# A minibinder against a Flavobacteriaceae response regulator

The binder covered a patch of a Flavobacteriaceae response regulator formed by a helix near the N terminus, the loop leading into it, and a second loop running into a helix near the C terminus. This surface mixes acidic, nonpolar and basic side chains, and the 89-residue minibinder met it with its second and third helices.

Target sequence: MKIAIFENEYDTVEMAFKYLNKKYYNNAIIFENYPRSESFSDLTKLVEYDLVIIDLDLSSQSKLDGFGLIRKIENTINQPYKLLIFTGQNLDNDYHTQNGLKNKYPILEKPVNYNKLYNKFQELGISQE

Starting binder: SGEIVSILEKIIDIAKYSKKYADLYKHIRKLADLITDDDQEDTLYFVGFNAMQLYLIARRPGPDQNEVNIAVGRLLIKVRELIEKVRSS

The structures were computed, and the consequence of each substitution was judged from the modelled interface rather than measured. Each mutant was made from, and compared with, the working design, meaning the best sequence up to that point.

## 1. F49G

The predicted effect of F49G, in binder helix 3, was negative. Phe49 had rested against target Asn113, and the mutant could not be placed with confidence. Glycine both removes the ring and tends to loosen a helix, so either could have contributed.

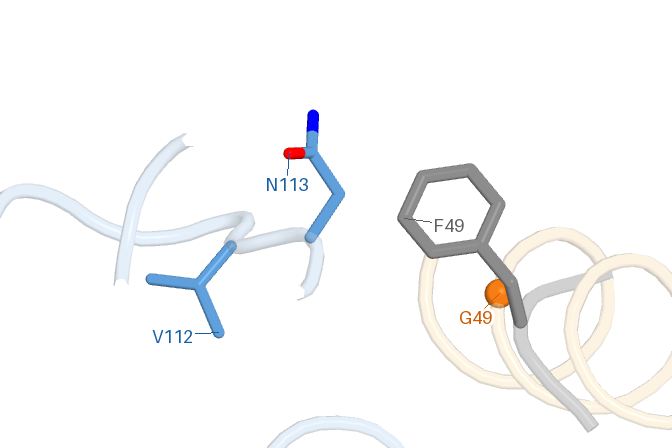
F49G, with the old side chain in gray, the new residue in orange, and target Val112 and Asn113 in blue. Here and below, any dashes link polar atoms that lie close in one sampled model; the discussion ignores those that don't recur across predictions.

## 2. L56F

Further along helix 3, L56F was essentially neutral and was not kept. Leu56 only grazed target Thr12. Phenylalanine extended toward target Glu9 and Lys110 as well, but these contacts were all glancing, apparently too light to matter.

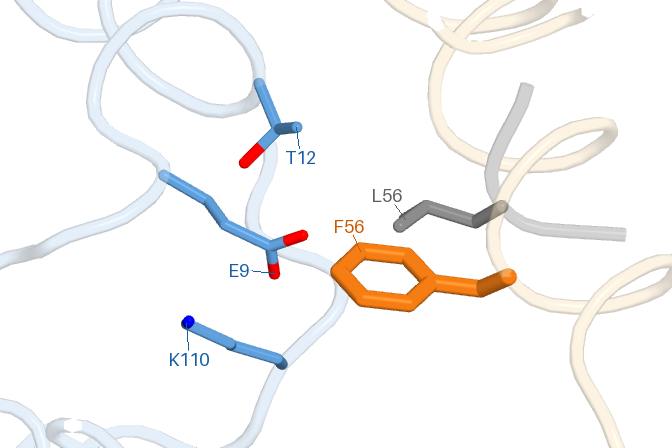
L56F beside target Glu9, Thr12 and Lys110.

## 3. M52Q

M52Q, also in helix 3, had a positive predicted effect and entered the working design. Met52 had lain against target Thr12, whereas glutamine leaned on target Pro111 and hydrogen-bonded to the backbone of Val112. An amide can satisfy exposed main-chain groups in a loop, which plausibly explained the gain.

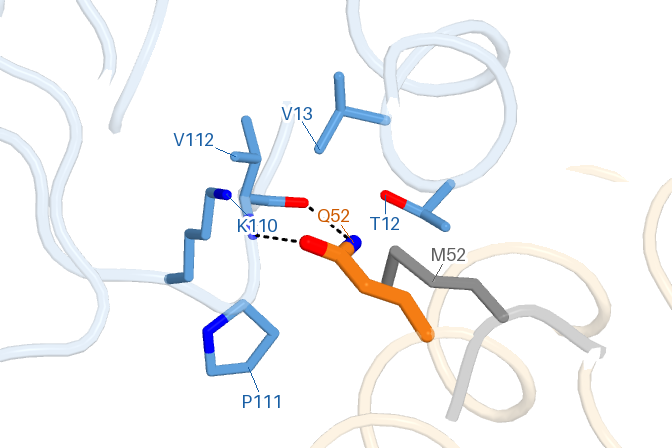
M52Q among target Thr12, Val13, Lys110, Pro111 and Val112.

## 4. R29K

In helix 2, R29K made no appreciable difference, and arginine stayed. Either side chain formed a salt bridge with target Glu14, suggesting that the charge mattered more than its shape. Binder Ala32 and Glu41 lost their packing against target Met15 and Lys22, respectively, without evident cost.

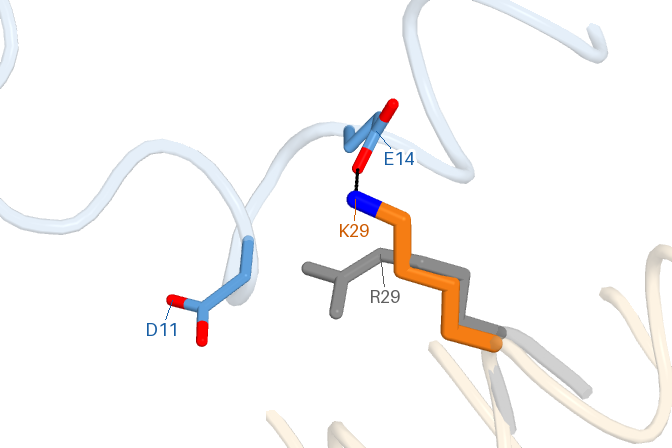
R29K near target Asp11 and Glu14.

## 5. E41R

The charge reversal E41R, early in helix 3, was strongly negative in the prediction. Glu41 had lain alongside target Lys22 and formed a salt bridge with it. The mutant had no reliable docked position, but exchanging that ion pair for two like charges was a likely cause.

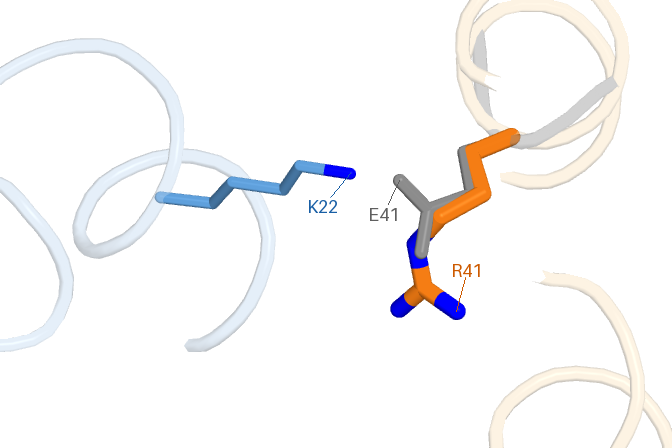
E41R laid onto the earlier design's pose, beside target Lys22.

## 6. L44F

A large negative effect was predicted for L44F in helix 3. Leucine and phenylalanine both contacted target Met15, but the mutant lost the packing of binder Ala32 against Met15 and of binder Tyr45 against target Ala16. The bulkier ring probably kept its neighbours from seating properly.

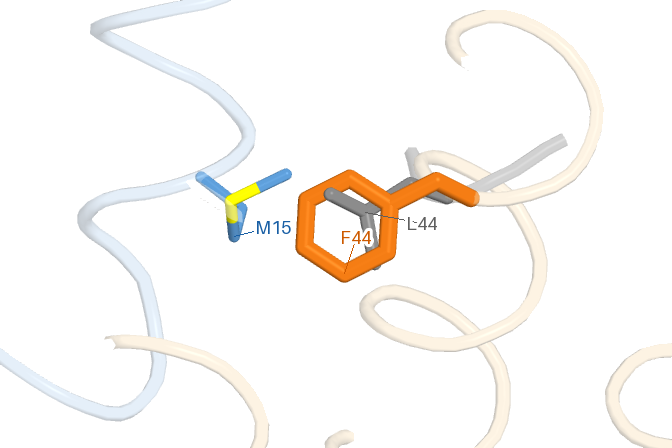
L44F next to target Met15.

## 7. I28W

I28W, in helix 2, also came out strongly negative. Ile28 had nestled against target Met15, and with tryptophan the binder's placement became uncertain. The indole may simply have been too large for the space around that methionine.

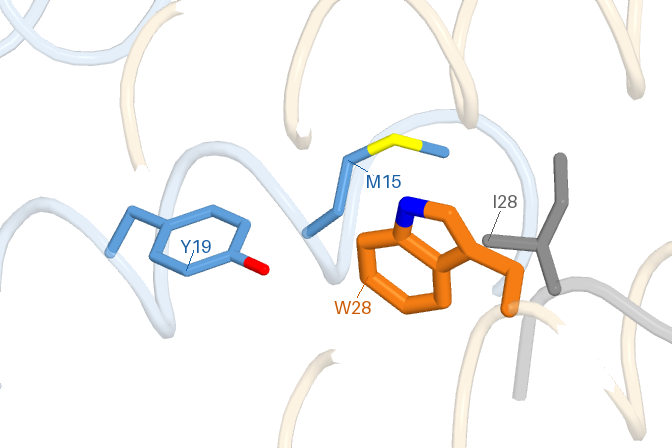
I28W with target Met15 and Tyr19.

## 8. D42K

For the helix 3 charge reversal D42K, the predicted effect was positive, and the working design became M52Q+D42K. Asp42 had made a hydrogen bond to target Tyr19 and a salt bridge with target Lys23. Lysine gave up both and lay against Tyr19 instead, a trade that did not by itself explain the improvement.

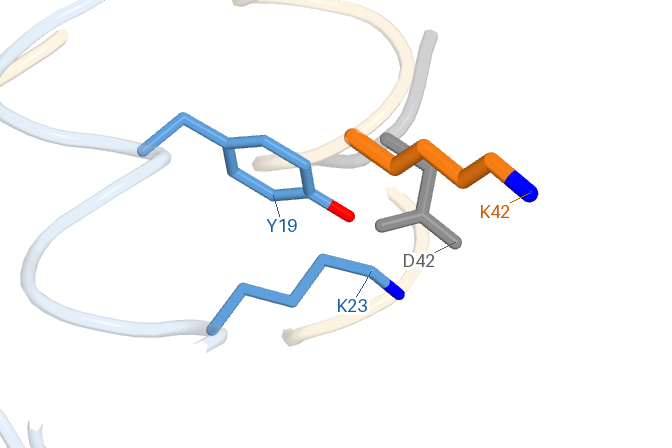
D42K beside target Tyr19 and Lys23.

## 9. Y45W

Enlarging a helix 3 aromatic with Y45W had a strongly negative predicted effect. Tyr45 had fitted among target Ala16, Tyr19 and Tyr114, hydrogen-bonding to the Tyr114 backbone. Tryptophan kept both tyrosine contacts and reached target Asn113, but lost Ala16 and the hydrogen bond, while binder Gln53 came away from target Pro111. A larger ring apparently could not replace a well-placed hydroxyl.

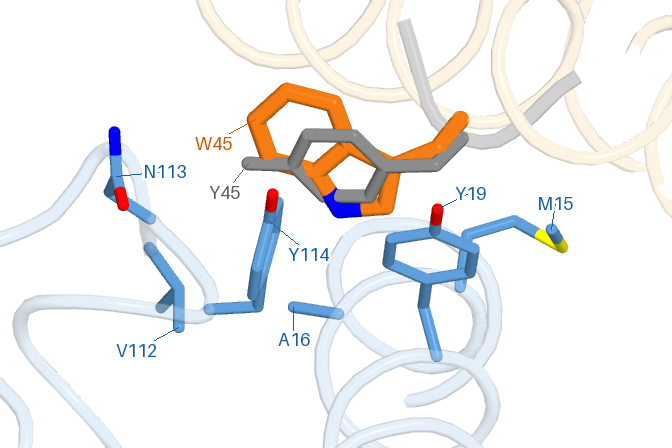
Y45W among target Met15, Ala16, Tyr19, Val112, Asn113 and Tyr114.

## 10. L56F

On the M52Q+D42K background, the prediction for L56F was negative. Leu56 now sat against target Lys110 and Pro111, as did phenylalanine, so the contacts gave no clear reason. Perhaps the ring was tolerated while this position hardly met the target, but fitted less well once it was engaged.

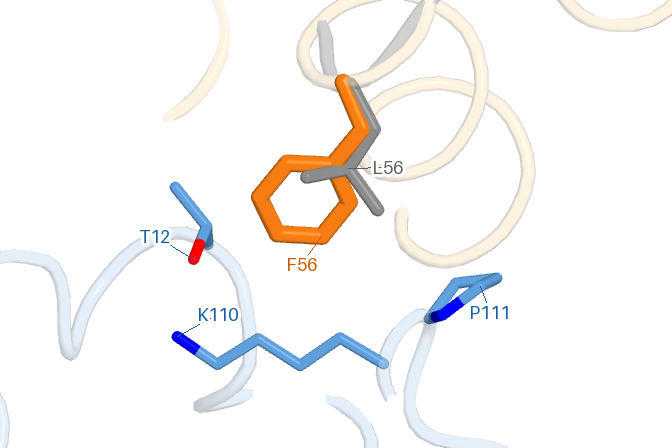
L56F near target Thr12, Lys110 and Pro111.

## 11. Y55L

Y55L in helix 3 was roughly neutral, and tyrosine was retained. Tyr55 had covered target Glu9 and Thr12 and hydrogen-bonded to Glu9, while leucine merely brushed Thr12. Those interactions seemingly added little, perhaps because water competes well for an exposed carboxylate.

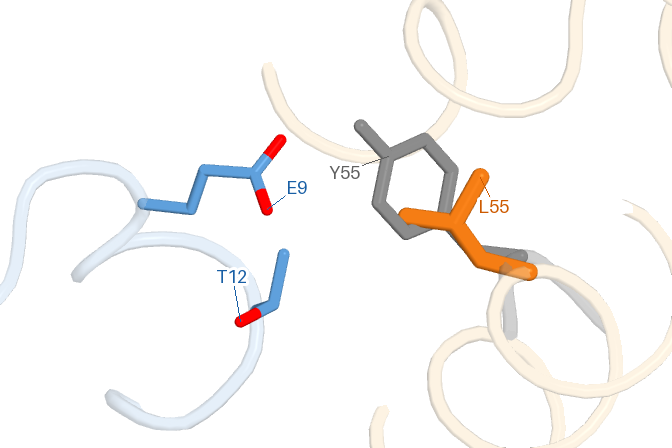
Y55L beside target Glu9 and Thr12.

## 12. F49E

Introducing an acid with F49E had a negative predicted effect. Phe49 by then spanned target Pro111, Val112 and Asn113, whereas glutamate scarcely reached Asn113. Together with the glycine mutant, this suggested that the loop favored a broad nonpolar partner.

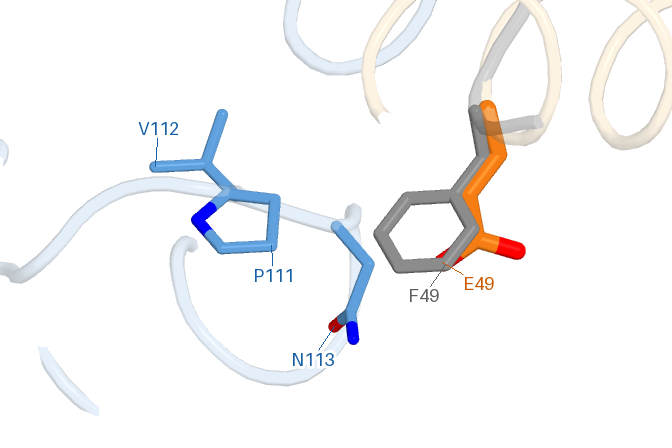
F49E with target Pro111, Val112 and Asn113.

## 13. Y25F

Removing a helix 2 hydroxyl through Y25F was predicted to be positive, making the working design Y25F+D42K+M52Q. Both rings lay against target Asp11 and Thr12, so the contacts left the gain unexplained. Tyr25 had hydrogen-bonded to target Glu14 in the starting design but no longer did, and shedding an unpartnered hydroxyl may have helped.

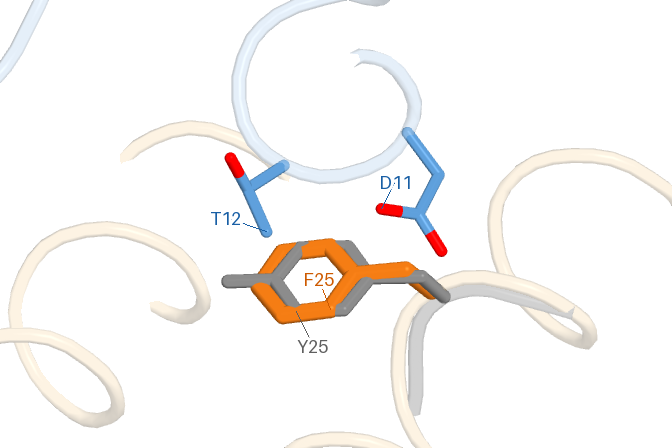
Y25F next to target Asp11 and Thr12.

## 14. Y45F

The same chemical change in helix 3, Y45F, was strongly negative in the prediction. Phenylalanine still met target Ala16, Tyr19 and Tyr114, and added Asn113, but could not hydrogen-bond to the Tyr114 backbone. Tryptophan had lost that bond too, which pointed to the hydroxyl as the important feature.

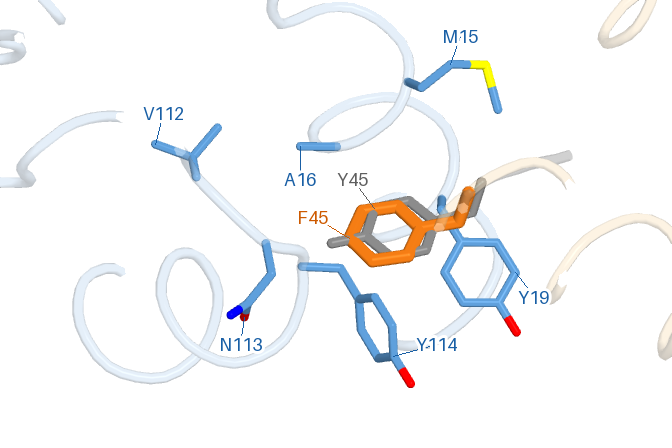
Y45F among target Met15, Ala16, Tyr19, Val112, Asn113 and Tyr114.

## 15. K42A

Trimming the side chain with K42A left the prediction about level, so lysine remained. Lys42 had rested on target Tyr19, which alanine hardly reached. The earlier benefit of D42K therefore probably owed more to removing aspartate than to lysine's charge or packing.

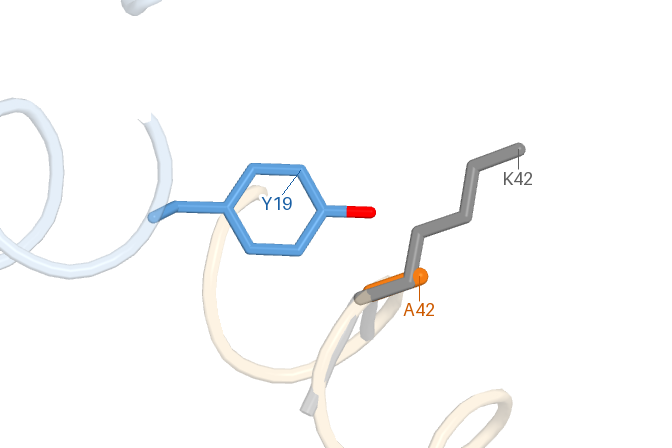
K42A beside target Tyr19.

## 16. A32S

A32S in helix 2 had a neutral predicted effect and was not carried forward. Serine preserved alanine's contact with target Met15 and added a hydrogen bond to target Lys18. A bond to a flexible lysine may only have repaid the cost of displacing water.

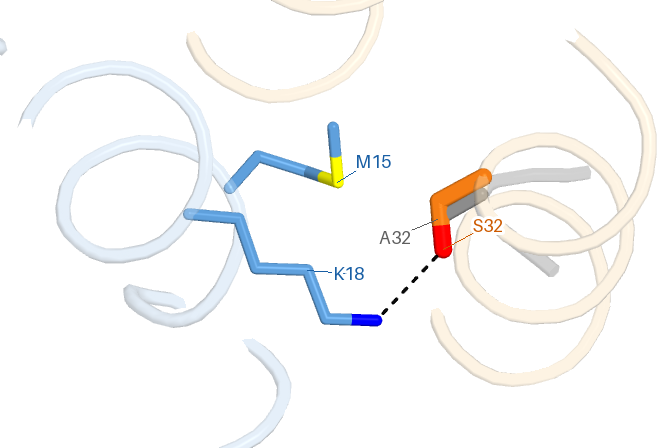
A32S near target Met15 and Lys18.

## 17. R59K

Little changed with R59K, at the far end of helix 3, and the working design kept arginine. Both residues formed a salt bridge with target Glu9. As at binder position 29, either basic side chain seemed sufficient.

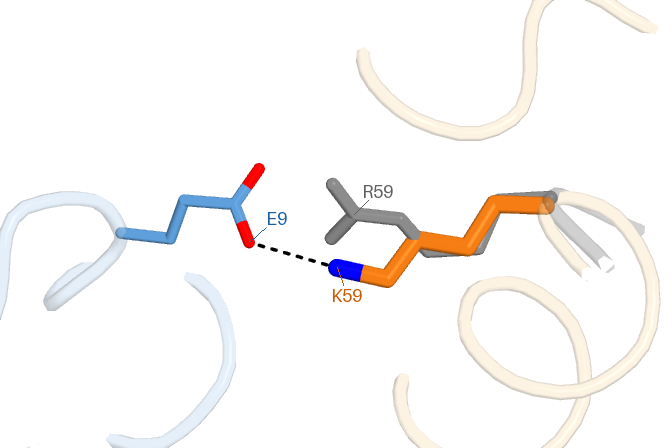
R59K with target Glu9.

## 18. L56K

The predicted effect of L56K was negative. Leucine's packing against target Lys110 and Pro111 gave way to a hydrogen bond with the Lys110 backbone. That bond presumably failed to compensate for the lost nonpolar contact, and bringing a positive charge near a target lysine may have added to the cost.

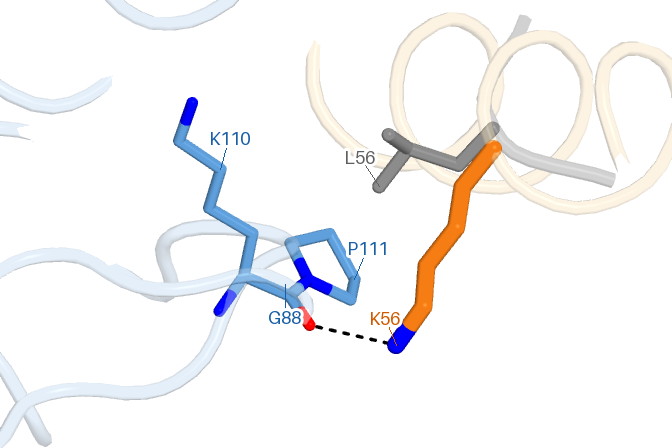
L56K beside target Gly88, Lys110 and Pro111.

## The resulting design and its interface

The best design of the series was Y25F+D42K+M52Q. It ranked far above the starting binder, and its interface was predicted with confidence.

Final binder: SGEIVSILEKIIDIAKYSKKYADLFKHIRKLADLITDDDQEKTLYFVGFNAQQLYLIARRPGPDQNEVNIAVGRLLIKVRELIEKVRSS

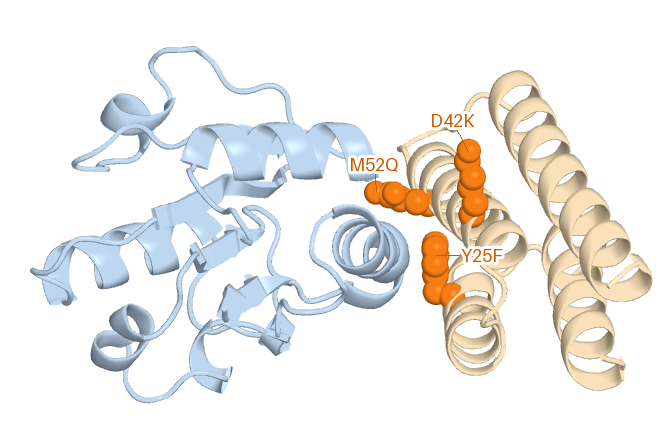
The whole final complex, with the target in pale blue, the binder in pale orange, and the Y25F+D42K+M52Q side chains as orange spheres.

Against this target, the predictions favored hydrogen bonds to backbone set within well-fitted packing: binder Tyr45 to target Tyr114, and binder Gln52 to target Val112. Alongside them, the loop around target Pro111 was best served by an aromatic ring at binder position 49 and leucine at 56. On the target's N-terminal helix, the preference was for the binder's moderately sized Ile28 and Leu44 around Met15, and its Phe25 over Asp11 and Thr12.

Among the charges, the predictions favored an acid at binder position 41, opposite target Lys22, and accepted arginine or lysine at 29 and 59, opposite target Glu14 and Glu9. Binder position 42 did about equally well with lysine or alanine, while 32 tolerated serine and 55 leucine. The binder features they disfavored were bulky rings at 28 and 44, loss of the tyrosine at 45, arginine at 41, aspartate at 42, glycine or glutamate at 49, and lysine or phenylalanine at 56 once that position lay against the loop.